Substitutions in a minibinder directed at a YceI-like domain

The target is a bacterial lipid/polyisoprenoid-binding YceI-like domain-containing protein, and the sequence used may represent only one domain of it. The binder is a helical miniprotein of 86 residues. Every structure here comes from a prediction model and every effect from its rating of the interface; nothing is measured.

Target sequence: MLTTLTLPLVIAGSAHAGTWEIDASHSSVGFKVRHLMVSWVPGTFDRVSGTVDFDPADPLSLKADVTIDAASIDTGHEKRDRHLRNEDFLDVEKFPTIRFVSRVARARPDGAVELVGDLTLLTVSREVVLLVEGPVSPVKSPWGGRKSGVSATTKFKRSDFGITWNKLMETGDLVVGDEIHVAIELELNEPKDNK

Starting binder sequence: SLYKKLYSKEFKLEDTDKLIDEIIKKFKLNKEQQESLKKLINYRLEKAKKSGDPKAYRPAIRTGILLFFMMYSDNFFAKLFELASQ

Predicted structure:
Amino acid sequence: MLTTLTLPLVIAGSAHAGTWEIDASHSSVGFKVRHLMVSWVPGTFDRVSGTVDFDPADPLSLKADVTIDAASIDTGHEKRDRHLRNEDFLDVEKFPTIRFVSRVARARPDGAVELVGDLTLLTVSREVVLLVEGPVSPVKSPWGGRKSGVSATTKFKRSDFGITWNKLMETGDLVVGDEIHVAIELELNEPKDNK
Amino acid sequence: SLYKKLYSKEFKLEDTDKLIDEIIKKFKLNKEQQESLKKLINYRLEKAKKSGDPKAYRPAIRTGILLFFMMYSDNFFAKLFELASQ
């Protein structure tokens, strides 16, 4: 008397976990650093790639493997950007990539997610914690397929990665601050099978 | 909102000045902040134009706005959310 018609439809169609690819041209990695103790210098890394794994039904399933092209640093000033690419800072000829690989996601009381992982910059890997909002419920893209989005922030000290270049002001203060503030906005493309 | 349309085909490049004016009014930007916002957006738009990718101007504008709020607000994601809300 009971029917079994409903069982096959639930399993595959409702669980869309997978590996979502970063849409490099619609994503950004922004940062700011203190300058002369009086102002912030903003910048971006314009080339980012990688993957975000998540199940829309489980925020704690979030995993990320993000690669940044270090040479894509852009503060809007050519001479500063050349300096940031050289051996005093990012040394991009020797270390072309900056990488974040997540290890665990954990819930905050306010509903946000902390994504704990390792940031590799130059030869150094250090734990950083991303404060994540999203990923948002996927939507159909006007350009085909489905898209999601995720935002994150973090802070780290550049000196923890061996980037210690600075200049001493006559006051005894350093010209360039140690703390890097990061804001990340990623657009994600729908997963392909077995990815 | 016009900011929200940056995530879709609905936003046209011609809408850029209108969006800038909305941000200026909503957050009561002073003259220095107005110039900074315009400079950050215009720099990114020129890079997008040089790339040859016709889809690049929307993320360029979004990035310029992100950088502006990073410079002038400790609460920049909240500012972006306000801007996106109706």

The site lies mostly on β-strands of the target, where small residues such as Gly30, Ser151, Thr153 and Ala183 sit alongside the acidic Glu133, Glu185 and Glu187. Adjoining loops supply His26, Asp46 and Asp74. In the starting design, helix 3 of the binder faces the two aspartates, while helices 4 and 5 lay largely nonpolar side chains across the strands. Every substitution is in the binder, and each mutant is built on and compared with the running best.

1. Changing lysine 55 to glutamate, leucine 66 to methionine and serine 85 to asparagine gives a mutant that is predicted to bind more tightly. In helix 4, Leu66 rests on target Ala183, whereas the longer, flexible methionine also reaches Glu185. Position 55 gives up its contact with target Trp143 and only grazes His26, and position 85 has no lasting contact with either residue in place. The methionine is a plausible source of the gain, though it is not tested alone. All three substitutions enter the running best.

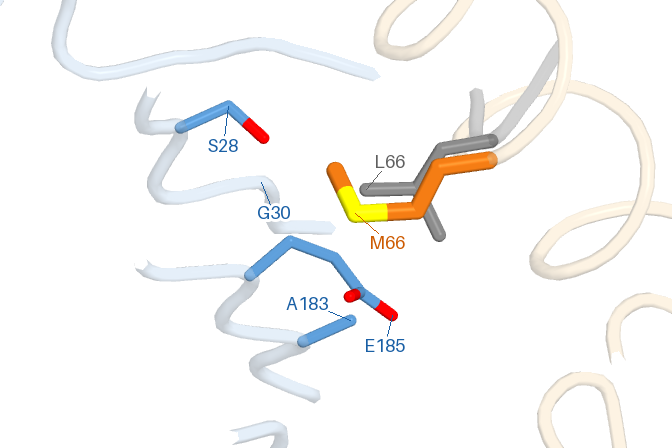
Leucine 66 to methionine, with the old side chain in gray, the new one in orange, and target Ser28, Gly30, Ala183 and Glu185 in blue. Only one of the repeated predictions is pictured each time, with dashes for its possible hydrogen bonds; some don't hold up in repeat predictions, and the text doesn't count them.

2. With arginine 44 to lysine, phenylalanine 76 to methionine and leucine 80 to phenylalanine, the binder underperforms in silico. Lys44 in helix 3 keeps the arginine's hydrogen bond to target Thr44 and its salt bridges to Asp46 and Asp74. The clearer losses are in helix 5, where Met76 abandons the ring's packing against target Thr153 and Ala183, and Phe80 finds no stable partner. The binder shifts on the target, and its Phe77 loses two neighbours, Glu133 and Ser151. This suggests that the ring at 76 helps to seat the helix.

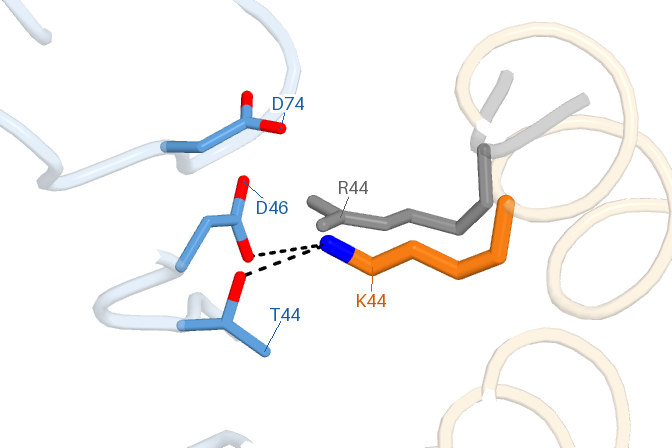
Arginine 44 to lysine, shown with target Thr44, Asp46 and Asp74.

3. The combination of arginine 44 to lysine, methionine 66 to lysine and methionine 70 to leucine comes out far behind in the prediction. This time Lys44 loses the salt bridge to target Asp74. Lys66 pairs with target Glu185 but leaves Ala183, exchanging nonpolar packing for a charge that may be costly to shield from water. In helix 4, Leu70 retains target Phe31, Ala183 and the backbone hydrogen bond to Lys32, and packs against Lys32 in place of Gly30 and Val182. The loss cannot be assigned to one substitution.

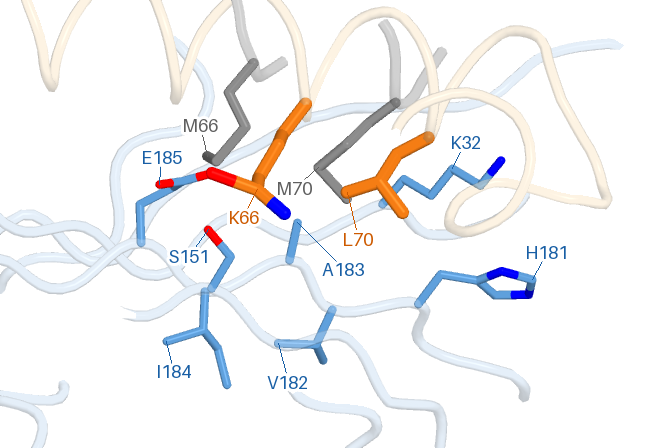
Methionine 70 to leucine and methionine 66 to lysine, with target residues including Lys32, Val182, Ala183 and Glu185.

4. Methionine 66 to tyrosine, methionine 71 to lysine and phenylalanine 77 to arginine are together computed to be unfavorable. Tyr66 adds contacts with target Ser28 and Gly30 and a hydrogen bond to the backbone of Ala183, while Lys71 stays against Pro42. Arg77 forms salt bridges with target Glu133 and Glu185 but no longer covers Ala152 and Thr153. The new polar interactions may fail to repay the lost packing and the cost of bringing two charges into the interface.

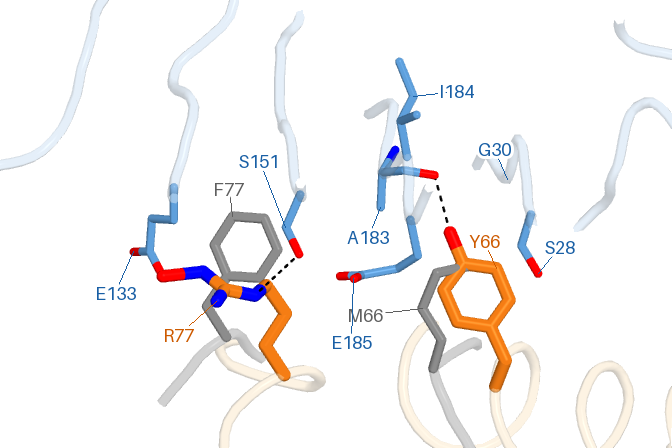
Phenylalanine 77 to arginine and methionine 66 to tyrosine, with target residues including Ser28, Glu133, Ala183 and Glu185.

5. The mutant carrying tyrosine 7 to glutamate and leucine 67 to tyrosine is predicted to bind far more weakly. It cannot be placed reliably on the target, so only the old contacts offer clues. Tyr7 in helix 1 lies at the fringe of target Glu185 and Glu187, which could repel a glutamate. Leu67 in helix 4 sits against target Thr44, where a tyrosine ring may not fit.

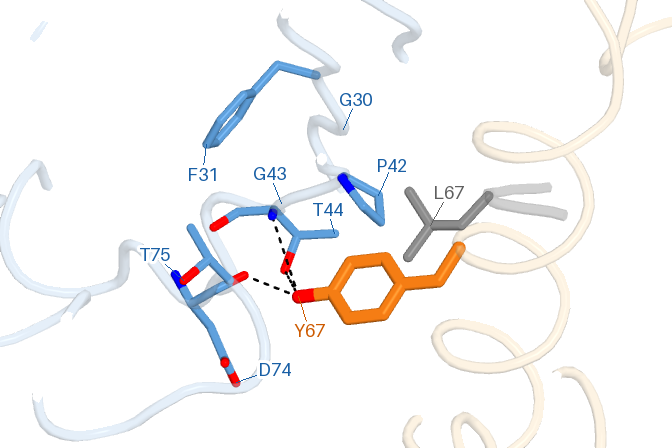
Leucine 67 to tyrosine, with target residues including Phe31, Pro42, Gly43 and Thr44.

6. Substituting proline 59 to tyrosine, arginine 62 to phenylalanine and phenylalanine 77 to histidine is computed to be highly unfavorable. The binding arrangement is again too uncertain to interpret. In the running best, Pro59 of helix 4 fits against target Ser25 and His26, and Arg62 bonds to the His26 backbone and pairs with Glu187. Phenylalanine can make neither polar interaction, and histidine puts a smaller, more polar ring on the strands. Any of the three could contribute.

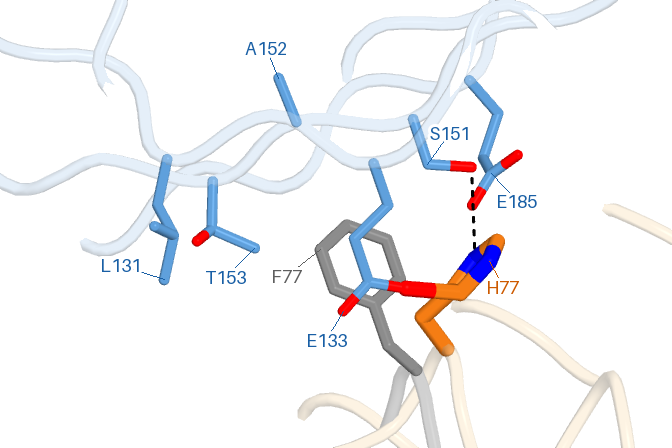
Phenylalanine 77 to histidine, with target residues including Glu133, Ser151, Ala152 and Thr153.

7. Tyrosine 43 to histidine, glutamate 55 to leucine and phenylalanine 76 to tryptophan leave the prediction essentially unchanged. His43 in helix 3 reproduces the tyrosine's hydrogen bond to target Asp74 and its packing on Asp74 and Gly76. Leu55 regains contact with target Trp143, and the larger ring at 76 keeps Ala183 while trading Thr153 for Glu185. The substitutions may each be tolerated, or their effects may cancel. None is carried forward.

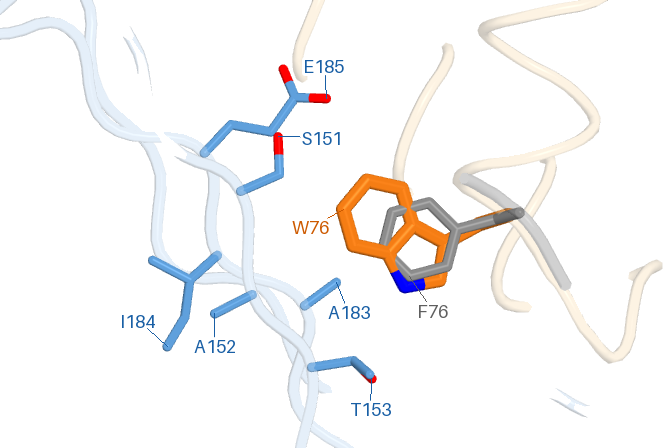
Phenylalanine 76 to tryptophan, with target residues including Thr153, Ala183 and Glu185.

8. A mutant with lysine 9 to glycine, methionine 70 to leucine and alanine 78 to lysine outperforms the running best in silico. Gly9, in a loop, drops the contact with target Trp143, and position 78 in helix 5 engages the target neither before nor after. Leu70 makes the same contacts as in mutant 3, which suggests that the lysines caused the loss there. The binder's Phe76 now also touches target Glu185, and its Phe77 reaches Leu131, so helix 5 may be better seated. The three substitutions share the credit and are all retained.

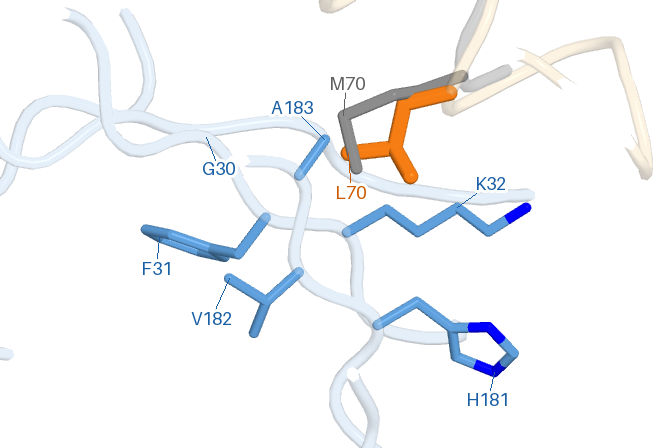
Methionine 70 to leucine, with target residues including Gly30, Phe31, Lys32 and Ala183.

9. When tyrosine 43 to asparagine is combined with phenylalanine 76 to leucine and phenylalanine 77 to tyrosine, the binder underperforms by a wide margin in silico. Asn43, probably too short, loses both the hydrogen bond and the packing on the target's Asp74 loop. Leu76 keeps target Thr153 and Ala183 but not Glu185, and Tyr77 comes away from Ser151 and Ala152. Contacts thus thin out in two parts of the site at once.

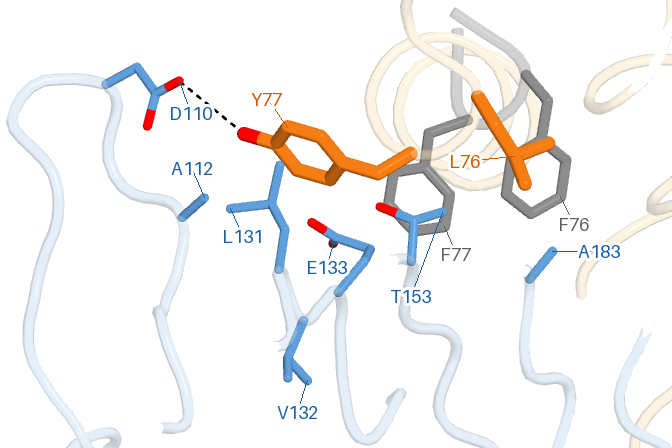
Phenylalanine 77 to tyrosine and phenylalanine 76 to leucine, with target residues including Leu131, Glu133, Thr153 and Ala183.

10. Tyrosine 43 to phenylalanine, paired with leucine 80 to tyrosine, is predicted to bind more weakly. Without the hydroxyl, the ring at 43 still meets target Gly76 but loses Asp74 entirely. The binder's Tyr80 and Tyr7 both gain hydrogen bonds to target Glu185, while its Phe76 loses that residue and its Phe77 loses Leu131. The new bonds apparently do not make up for the missing bond to Asp74 and the reduced packing of helix 5.

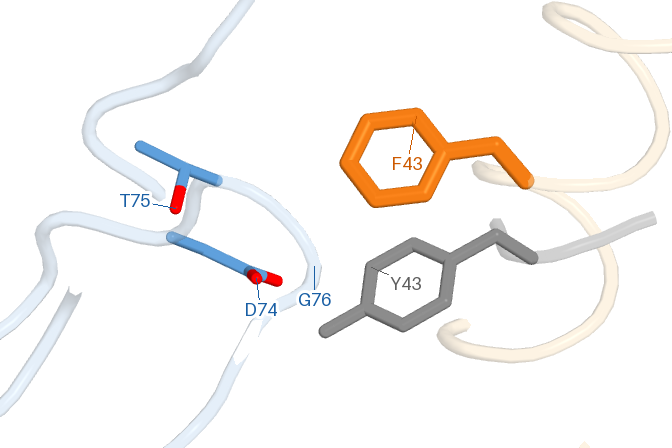
Tyrosine 43 to phenylalanine, shown with target Asp74, Thr75 and Gly76.

11. With asparagine 30 to serine, leucine 40 to methionine and phenylalanine 77 to leucine, the mutant comes out about level in the prediction. Binder position 30 is in a loop with no persistent target contact, and Met40 in helix 3 loses a marginal one with Pro42. Leu77 preserves the phenylalanine's contacts with target Leu131, Glu133, Ser151, Ala152 and Thr153, suggesting that this position needs nonpolar bulk but not an aromatic ring. The running best is kept.

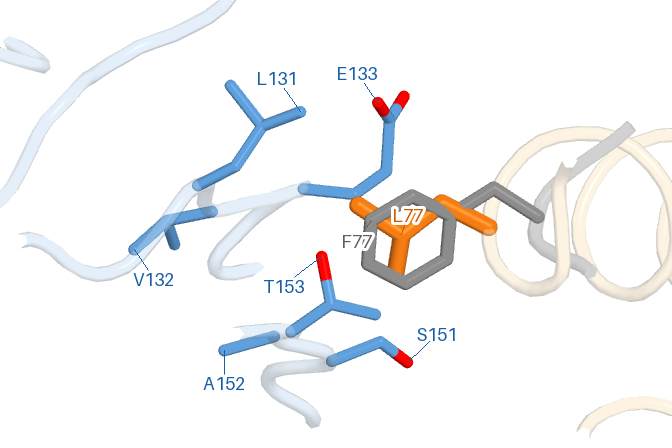
Phenylalanine 77 to leucine, with target residues including Leu131, Glu133, Ser151, Ala152 and Thr153.

12. Asparagine 30 to serine and leucine 40 to methionine, on their own, are computed to be unfavorable. Ser30 stays clear of the target, Met40 only brushes Pro42, and the binder's Met71 gains target Lys32 and Trp40, so the contacts do not explain the loss. Since mutant 11 differs only by Leu77, that leucine appears to offset the cost of this pair.

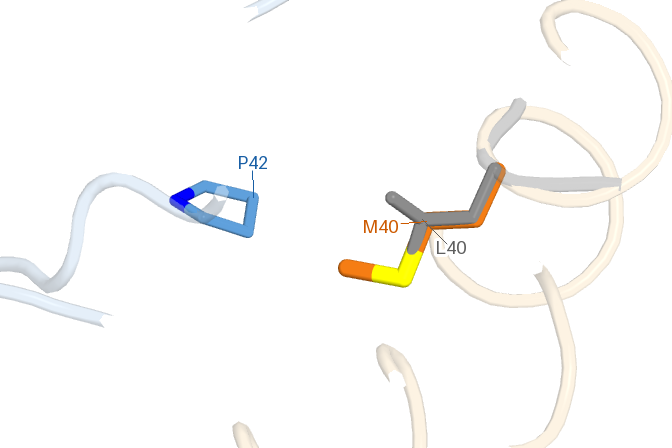
Leucine 40 to methionine, shown with target Pro42.

13. The pair phenylalanine 77 to methionine and leucine 80 to valine comes out ahead in the prediction. Met77 releases target Leu131 but holds Glu133, Ser151, Ala152 and Thr153, and Val80, like the leucine, remains at the edge of Glu185. The binder's Met71 also gains target Trp40. Together with the result for Leu77, this suggests that a non-aromatic, nonpolar chain fits these strands well, although the valine may also contribute. Both substitutions join the running best.

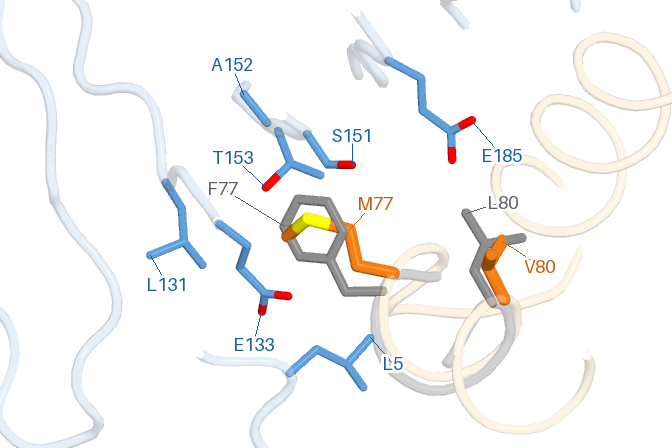
Phenylalanine 77 to methionine and leucine 80 to valine, with target residues including Glu133, Ser151, Thr153 and Glu185.

14. Combining tyrosine 43 to phenylalanine with methionine 66 to leucine gives a mutant predicted to bind much more weakly. As in mutant 10, Phe43 lets go of target Asp74. Leu66 keeps target Ala183 and Glu185 but not Ser28, which the methionine reaches in the running best, and the binder's Phe76 loses Glu185. The repeated loss with Phe43 points to the importance of the hydrogen bond, and the shorter chain at 66 may add to the cost.

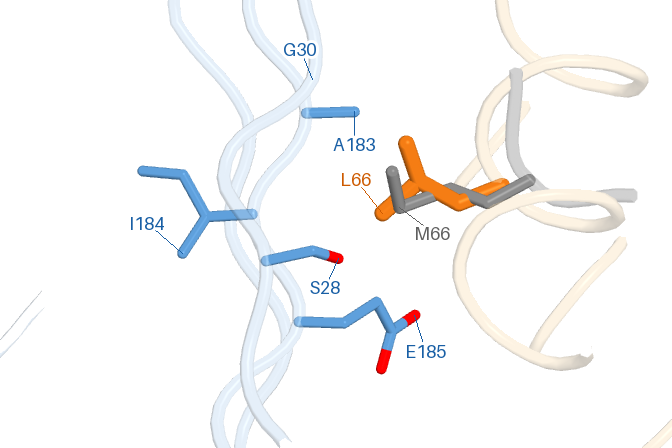
Methionine 66 to leucine, with target residues including Ser28, Gly30, Ala183 and Glu185.

15. Leucine 40 to methionine, tyrosine 43 to histidine and phenylalanine 81 to tryptophan together underperform in silico. Met40 now packs against target Pro42, His43 again preserves the tyrosine's interactions, and Trp81 in helix 5 loses only a faint contact with target Leu5. These changes offer little explanation. Met40 is also present in the unfavorable mutant 12 and might disturb the binder's own packing, but it is never tested alone.

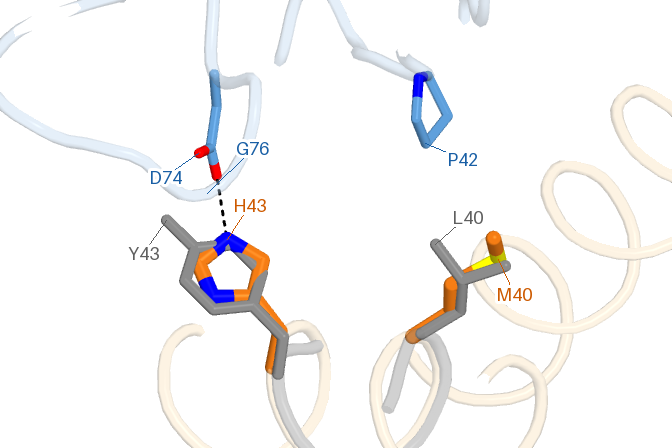
Tyrosine 43 to histidine and leucine 40 to methionine, shown with target Pro42, Asp74 and Gly76.

The best design overall is mutant 13, which accumulates the substitutions of mutants 1, 8 and 13. It is predicted to bind far more tightly than the starting design, and its interface is modelled with confidence.

Final binder sequence: SLYKKLYSGEFKLEDTDKLIDEIIKKFKLNKEQQESLKKLINYRLEKAKKSGDPEAYRPAIRTGIMLFFLMYSDNFMKKVFELANQ

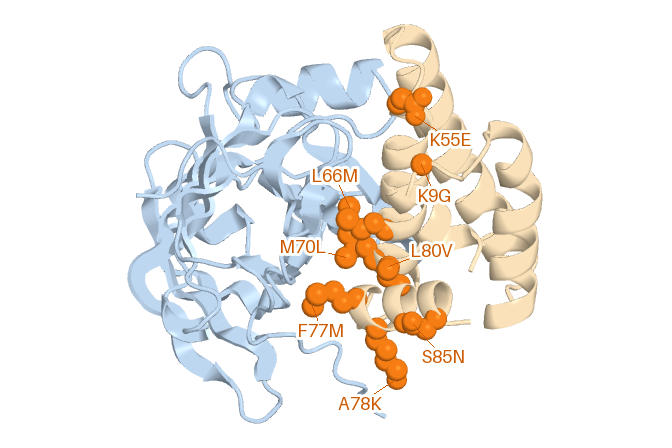
The whole final complex, with the target in pale blue, the binder in pale orange and the side chains that differ from the start as orange spheres.

Against this target, the predictions favor a nonpolar centre flanked by polar anchors, although most positions are varied only in combination. On helix 3, binder position 43 is best served by a ring that can donate a hydrogen bond to target Asp74. Tyrosine does so and histidine can mimic it, whereas every mutant with phenylalanine or asparagine there falls behind. The binder's Arg44 and Lys47 pair with target Asp46 and Asp74, and its Arg62 pairs with Glu187.

Across the strands, the predictions favor methionine at binder position 66, spanning target Ser28, Ala183 and Glu185, and leucine at 70, beside Phe31 and Lys32. The binder's Leu67 and Met71 extend this surface over target Thr44, Trp40 and Pro42. Binder position 76 appears to need an aromatic ring over target Ala183, while 77 suits methionine or leucine over Ser151 to Thr153. The predictions argue against putting charged or polar side chains at 66 and 77, even where they form salt bridges, and against larger rings at 80. They also counsel caution with bulky replacements for the binder's Pro59 and Leu67, and with any loss of its Arg62.